Fitting a nanobody to a DUF7716 domain-containing protein

The surface covered by the nanobody was an acidic face of a DUF7716 domain-containing protein from Bacillota. Aspartates on its helices and loops lay among aromatic and aliphatic side chains, beside a strand with backbone available for hydrogen bonding.

Target sequence: MEKLMVLRDILNNIEQFEWSDDLFLPEDETWSLDTKGAVLPDDIDDMENDSDEIPKFAKEHNLKYVLGIDSVRGIISNISDQKASCTDNDLFEAFLYYYDNDAFLVIE

Starting nanobody: QLQLVESGGGLVQAGGSMRLSCAASRNIIRTTMGWHRQAPGKQRELVAKISVFSSGYADSVKGRFTISRDNTKNTVYLQMNSLKVEDTAVYYCAAILRGSNYRYWGQGTQVTVSS

Modelled complex:
Amino acid sequence: MEKLMVLRDILNNIEQFEWSDDLFLPEDETWSLDTKGAVLPDDIDDMENDSDEIPKFAKEHNLKYVLGIDSVRGIISNISDQKASCTDNDLFEAFLYYYDNDAFLVIE
Amino acid sequence: QLQLVESGGGLVQAGGSMRLSCAASRNIIRTTMGWHRQAPGKQRELVAKISVFSSGYADSVKGRFTISRDNTKNTVYLQMNSLKVEDTAVYYCAAILRGSNYRYWGQGTQVTVSS
């Protein structure tokens, strides 16, 4: 169940995850479509101490919390409403824009 | 340094309603907020979650509970209707900051549903 996945595949298969799942990506690197991350459940019992609220799998792979899956779904839905037949790069650009700006990317 | 304070819990008869509040010490407009609960002898479970875009619910409460947010008061609410004895638990408000591995928790508020 817990495994590293390529960000490209996560974005293209966003509906296979649970609403309560969270996206984790590597700390301290510039992300790309080939970046390996994880989609992990919100499992509080998997925490190692009171101040460390991150899943063990994420900690072991130096991943940080990025966004909830519900938010990523919203981002993808939004860009798909603006552009028919989104490419992998369209999804990635919309994802990064939202992460950096707390706002949807608008395509003219 | 985000502080969360829950209120509104107490005793209620089955079939009744109750509203929980979670006051945040800082702006929460860009923060994902959630309610969790822990019944005696059970693991803490996510009940409801609200982001900028949407809200989501555990199957056990869907249709009965509603999470909402008032950003002008930095407060998140959990409206609980048609309460069941099984809803008896300590309810915790939680927040997660983006790019952070740290969750902020309130101290919890007890909800007791009597038959």

Residues were numbered sequentially along each chain, without an antibody numbering scheme. All structures and binding effects were computed and would need testing by experiment.

At the start, the binder's Arg30, Lys49, Arg98 and Arg103, spread over its three binding loops (CDR1 to CDR3), formed salt bridges with target aspartates. Its framework rested against target Trp19 and Ile44. Each step mutated the parent, meaning the best binder design up to that point.

Step 1 made Phe53→Leu in CDR2, and the verdict was likely much better binding. The phenylalanine had lain against target Ser71, Tyr98 and Phe104. Leucine kept both aromatic partners and exchanged Ser71 for Ala103, suggesting that a smaller, branched side chain fitted this hydrophobic patch better. Although some CDR3 contacts were lost, the mutant became the parent.

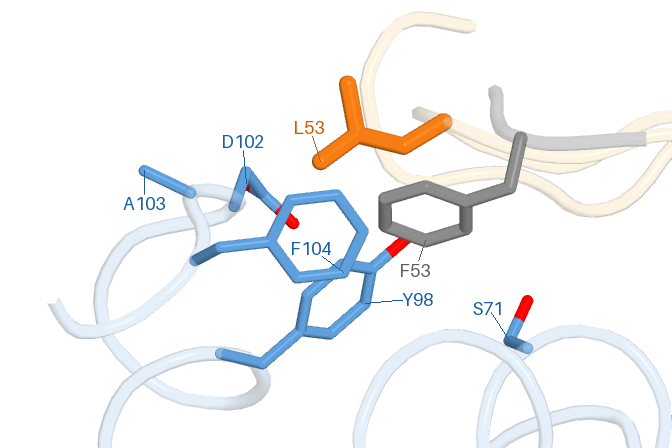
Phe53→Leu, with the old side chain gray, the new one orange, and target residues including Tyr98, Ala103 and Phe104 blue. These views use one predicted model apiece and draw its polar contacts as dashes; the text follows the consensus of the predictions, so the two can differ.

In step 2, the Val52→Ala mutant was expected to bind less avidly than the parent. Valine had rested on target Asp102, whereas alanine only grazed target Tyr98. The lost packing apparently outweighed new CDR3 contacts, and valine stayed.

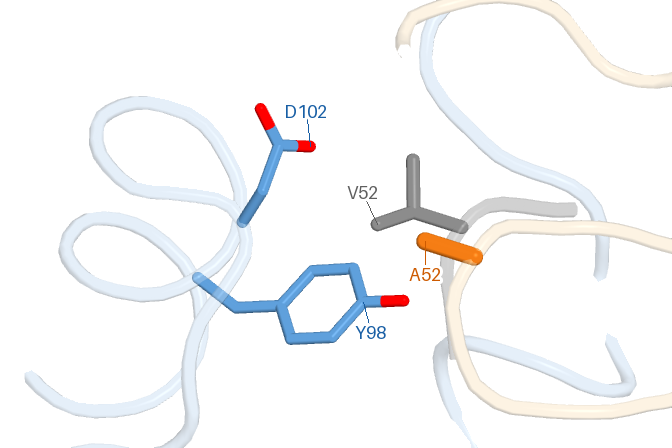
Val52→Ala beside target Tyr98 and Asp102.

Step 3 paired Ser51→Gly with Ser54→Val, which seemed to help predicted binding. Both serines had hydrogen-bonded to target Ser71. Glycine hardly reached it, but valine packed against target Asp70 and Ser71. Elsewhere, binder Gly99 and Ser100 gained backbone bonds to target Tyr65, and binder Arg103 regained a salt bridge to target Asp22. Both mutations were carried forward, their separate contributions unknown.

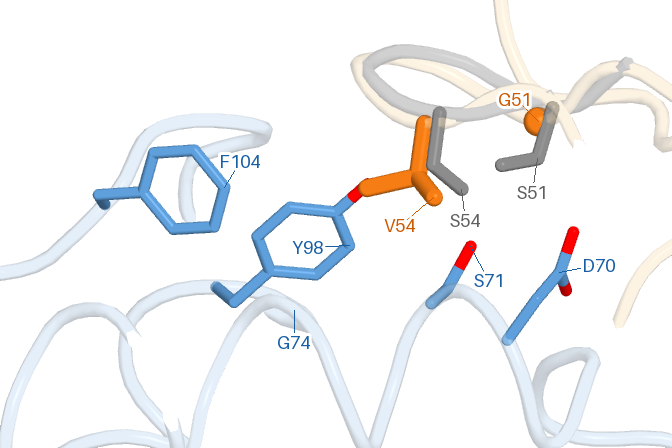
Ser51→Gly and Ser54→Val near target Asp70 and Ser71.

For step 4, Asn101→Asp in CDR3, the short answer was likely no change in binding. Aspartate gained a salt bridge to target Lys64 but lost a backbone hydrogen bond to target Ile54, while still packing on both. The effects may have cancelled, and the parent was kept.

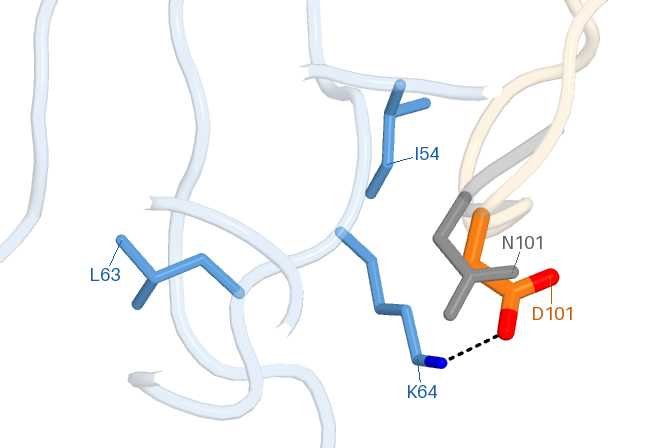
Asn101→Asp with target Ile54, Leu63 and Lys64.

The step 5 mutant, carrying Tyr57→Val, Arg98→Phe and Ser100→Asp, was predicted to bind less tightly than the parent. Phenylalanine still lay against target Tyr99 but lacked arginine's hydrogen bond to that backbone and its salt bridge to target Asp102. Binder position 100 lost its bond to target Tyr65, while position 57 remained peripheral. Either loss could have mattered, and the set was dropped.

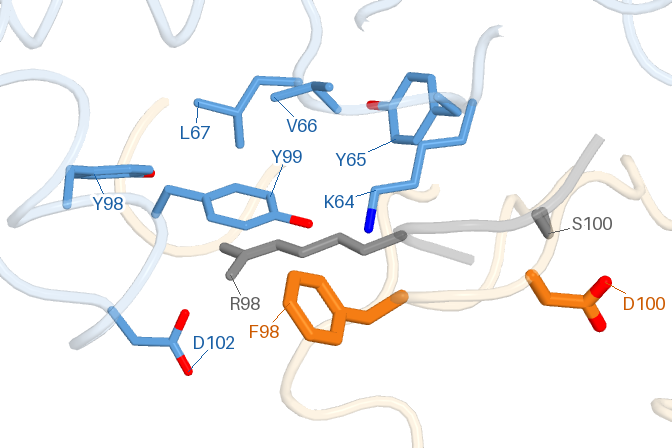
Arg98→Phe and Ser100→Asp with target Tyr65, Tyr99 and Asp102.

Step 6 combined Leu97→Asp, Arg98→Ile and Tyr102→Arg, and appeared to improve modelled binding. Binder position 98 again gave up its salt bridge, but isoleucine packed against target Leu67 as well as Tyr99, a plausible nonpolar compensation. Position 97 only skimmed target Tyr65 before and after, and Arg102 lost the tyrosine's packing on target Asp52 and Glu53. No single mutation could be credited, and all three entered the parent.

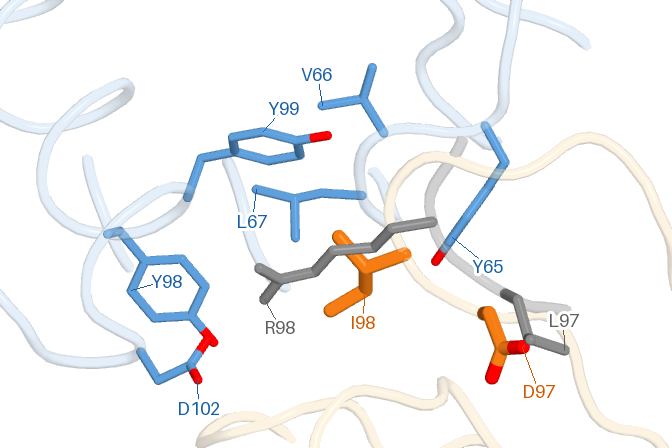
Leu97→Asp and Arg98→Ile with target Tyr65, Leu67 and Tyr99.

Step 7 introduced Lys49→Pro, Asn101→Gly and Arg102→Lys, and the result was likely much worse binding. Lys49 had bridged target Asp22 and Asp70 and hydrogen-bonded to the backbone of target Trp19 and Asp21. Proline, with neither charge nor a hydrogen-bond donor, kept only packing on Trp19. This was probably the main cost, although Gly101 also lost a bond to target Glu27. Position 102 stayed marginal, and the parent stood.

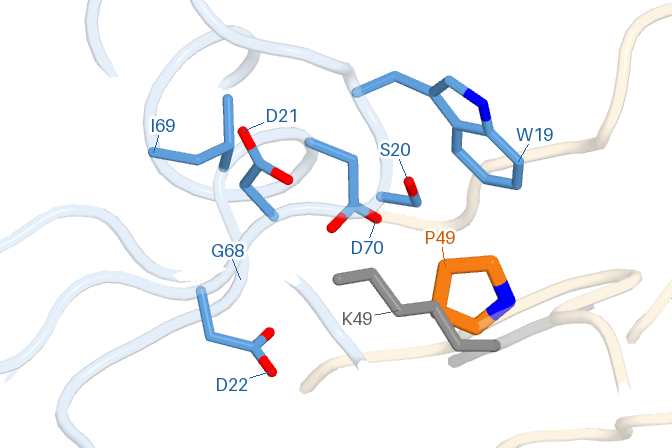
Lys49→Pro among target Trp19, Asp21, Asp22 and Asp70.

In step 8, the mutant with Arg30→Gln and Ile98→Leu was expected to bind far less avidly than the parent. Glutamine replaced the salt bridge to target Asp102 with a hydrogen bond and lost the bond to target Tyr99. Leucine moved from target Leu67 and Tyr99 to Tyr65, and the backbone bonds from binder Gly99 and Ser100 disappeared. Neither mutation was kept.

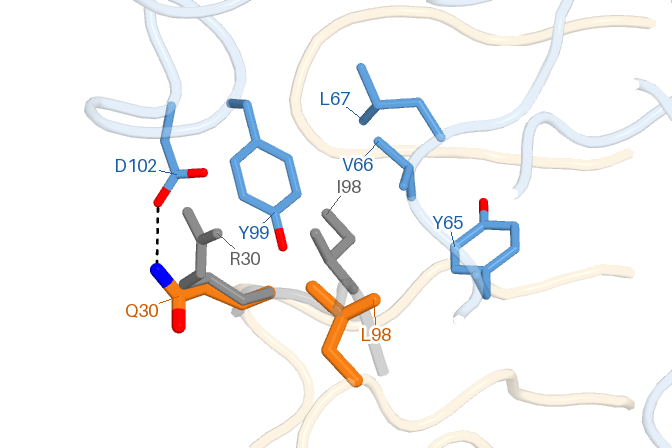
Arg30→Gln and Ile98→Leu with target Tyr65, Leu67, Tyr99 and Asp102.

Step 9, Arg30→Asn with Ile96→Leu, seemed to hurt predicted binding. The short, neutral asparagine lost arginine's hold on target Tyr99 and Asp102. Leucine preserved packing on target Tyr65, but binder Gly99 and Ser100 again lost their backbone bonds to it. The cost could have come from either loop, and the pair was discarded.

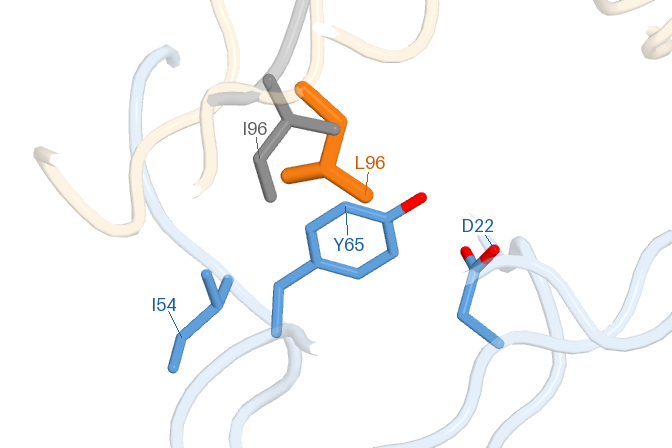
Ile96→Leu with target Asp22, Ile54 and Tyr65.

For step 10, Gly99→Asp with Ser100→Glu, the verdict was likely worse binding. Both original residues had bonded to the backbone of target Tyr65, and neither replacement held a lasting contact. Binder Ile98 also slipped off target Leu67. Glycine may have allowed a loop shape that aspartate disfavored. The parent was retained.

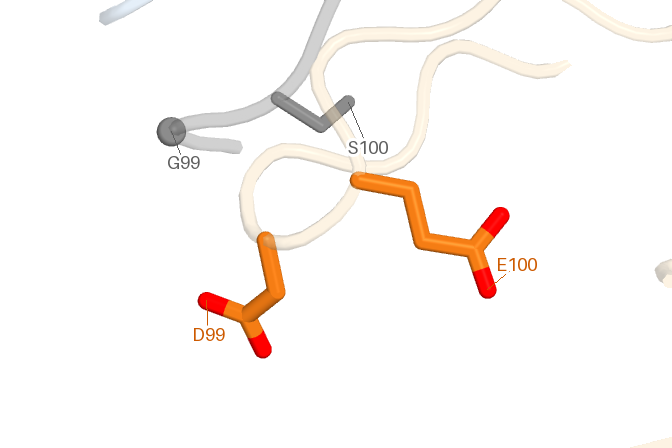
Gly99→Asp and Ser100→Glu, with the old binder laid onto the new pose and no target residue near enough to draw.

The step 11 mutant, with Thr32→Ser, Val52→Ile and Val54→Ser, was predicted to bind more weakly than the parent. Ser32 kept threonine's contacts with target Tyr65, and Ile52 added packing on target Tyr98. Ser54 exchanged packing on target Asp70 and Ser71 for hydrogen bonds, while bonds elsewhere were lost. Together with step 3, this hinted at a preference for valine at position 54. None was adopted.

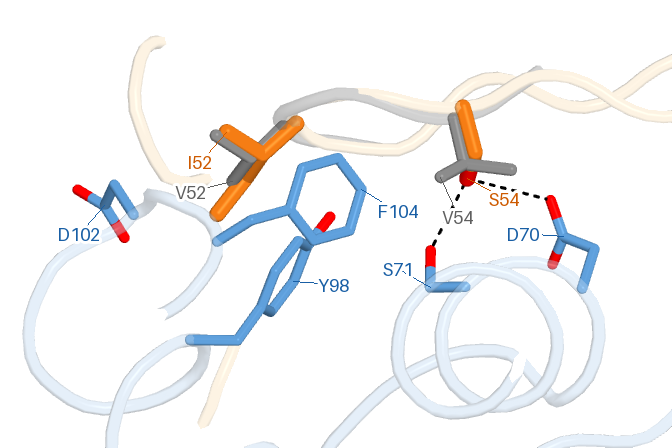
Val52→Ile and Val54→Ser with target Asp70, Ser71, Tyr98 and Asp102.

Step 12 made Ser100→Glu alone, which seemed to do nothing to computed binding. The bond to target Tyr65 used only backbone atoms and survived the new side chain. This pointed to Gly99→Asp, alone or in combination, as the liability in step 10. Serine stayed.

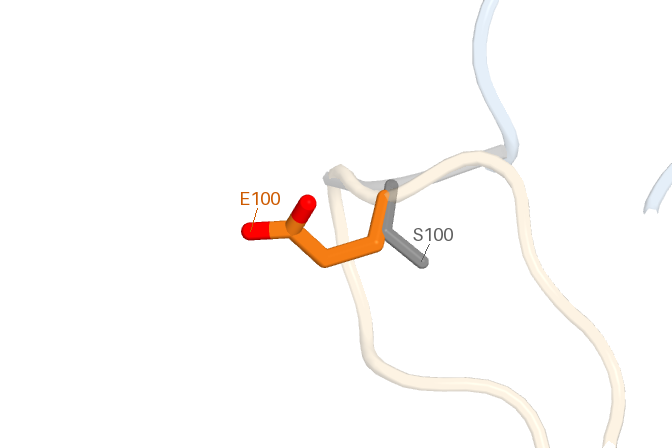
Ser100→Glu, with no target residue close enough to show.

Step 13 repeated Asn101→Asp on the current parent, and the answer was likely no change in binding. A hydrogen bond to target Glu27 gave way to a salt bridge with target Lys64, and binder Ile98 lost its packing on target Leu67. The exchange appeared even, and asparagine remained.

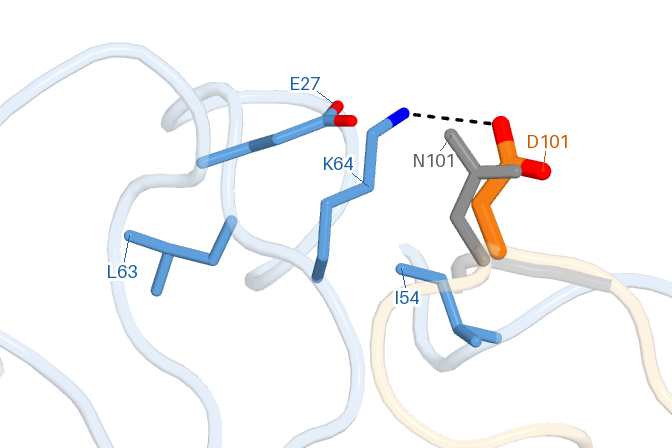
Asn101→Asp with target Glu27, Ile54 and Lys64.

In step 14, the mutant bearing Gly51→Arg, Leu53→His and Ile98→Thr was expected to bind much less avidly than the parent. Histidine lost leucine's contacts with target Tyr98, Ala103 and Phe104, and threonine kept target Tyr99 but not Leu67. Arg51 reached target Leu67 and Asp102, yet this apparently could not offset placing polar residues at two hydrophobic sites. The set was rejected.

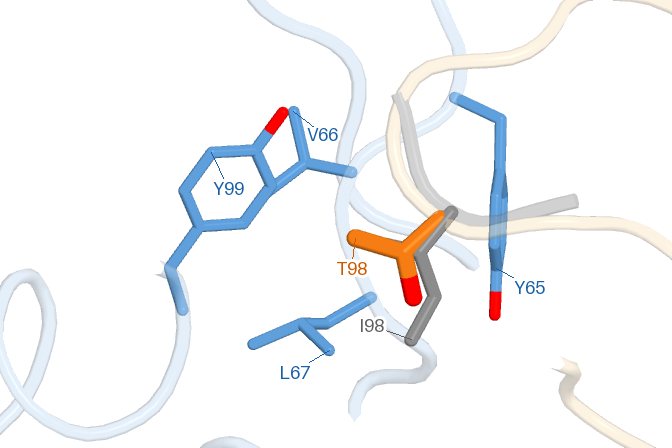
Ile98→Thr with target Tyr65, Leu67 and Tyr99.

Step 15, Gly56→Arg with Arg103→Ser, appeared to damage modelled binding severely. Arg103 had paired with target Asp22 and Asp42 and leaned on Met47, whereas serine made only a backbone bond to target Asp52. Arg56 packed against target Trp19 and Asp70 but lost glycine's backbone bond to the latter. Both changes were plausible causes, and neither was kept.

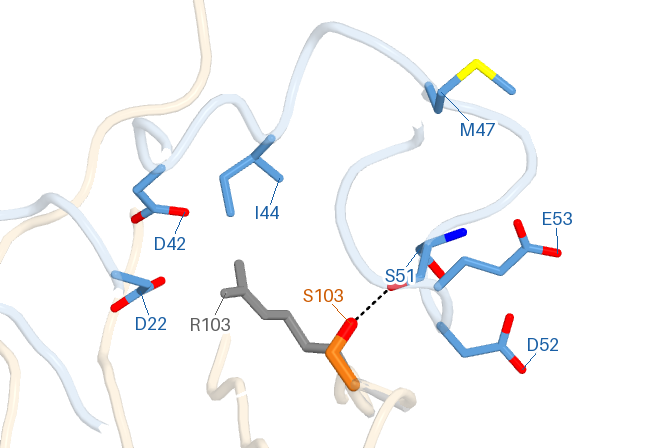
Arg103→Ser with target Asp22, Asp42, Met47 and Asp52.

For step 16, Gly56→Tyr, the result was likely much worse binding. Tyrosine lay against target Trp19, Ser20 and Asp70, but the backbone hydrogen bond to Asp70 vanished, as it had with arginine. A bulky side chain probably prevented the close approach that glycine allowed, and glycine stayed.

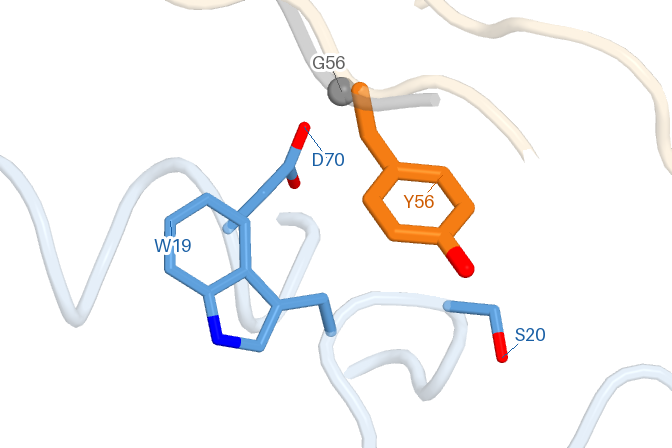
Gly56→Tyr beside target Trp19, Ser20 and Asp70.

The step 17 mutant, Ser55→Lys with Arg103→Pro, was predicted to bind far more weakly than the parent and was set aside. It could not be placed reliably on the target, so no new contacts could explain the result. Ser55 had only brushed target Asp70, making the removal of Arg103's salt bridges the likelier, though unproven, cause.

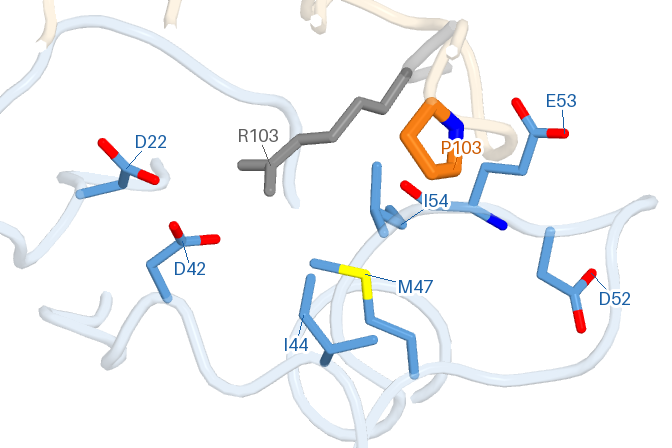
Arg103→Pro, with the variant laid onto the parent's pose, near target Asp22, Asp42 and Met47.

The best design overall came from step 6 and carried Ser51→Gly, Phe53→Leu, Ser54→Val, Leu97→Asp, Arg98→Ile and Tyr102→Arg. Its interface was modelled with confidence, and it was predicted to bind far better than the starting nanobody.

Final sequence: QLQLVESGGGLVQAGGSMRLSCAASRNIIRTTMGWHRQAPGKQRELVAKIGVLVSGYADSVKGRFTISRDNTKNTVYLQMNSLKVEDTAVYYCAAIDIGSNRRYWGQGTQVTVSS

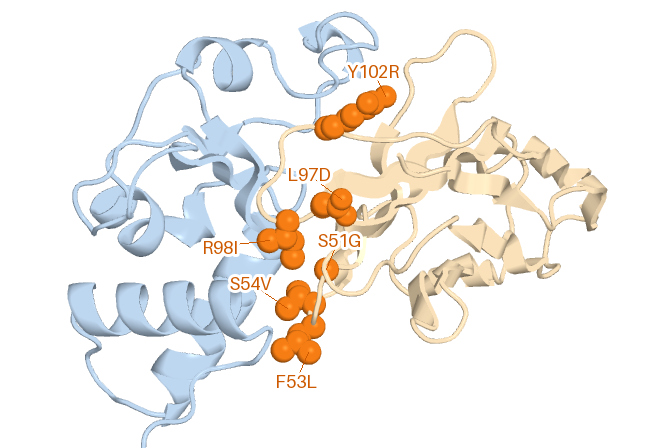
The whole final complex, with the target pale blue, the binder pale orange and side chains that differ from the start as orange spheres.

The predictions favored a binder that met this target's aspartates with long, positive side chains: Arg30 for target Asp102, Lys49 for target Asp22 and Asp70, and Arg103 for target Asp22 and Asp42. Between these, they favored aliphatic packing, with Leu53 on target Tyr98, Ala103 and Phe104, valines at binder positions 52 and 54, and Ile98 on target Leu67 and Tyr99. Glycine appeared to suit binder positions 56 and 99, where the backbone bonded to target Asp70 and Tyr65, respectively. Of these preferences, only those at positions 52, 53 and 56 rested on single mutations.

The predictions disfavored bulk at binder position 56 and a shorter side chain at 52, along with combinations that removed the three positive anchors, made the aliphatic sites polar or broke the backbone pairing of Gly99. Acidic side chains at binder positions 100 and 101 were tolerated individually but offered no expected gain.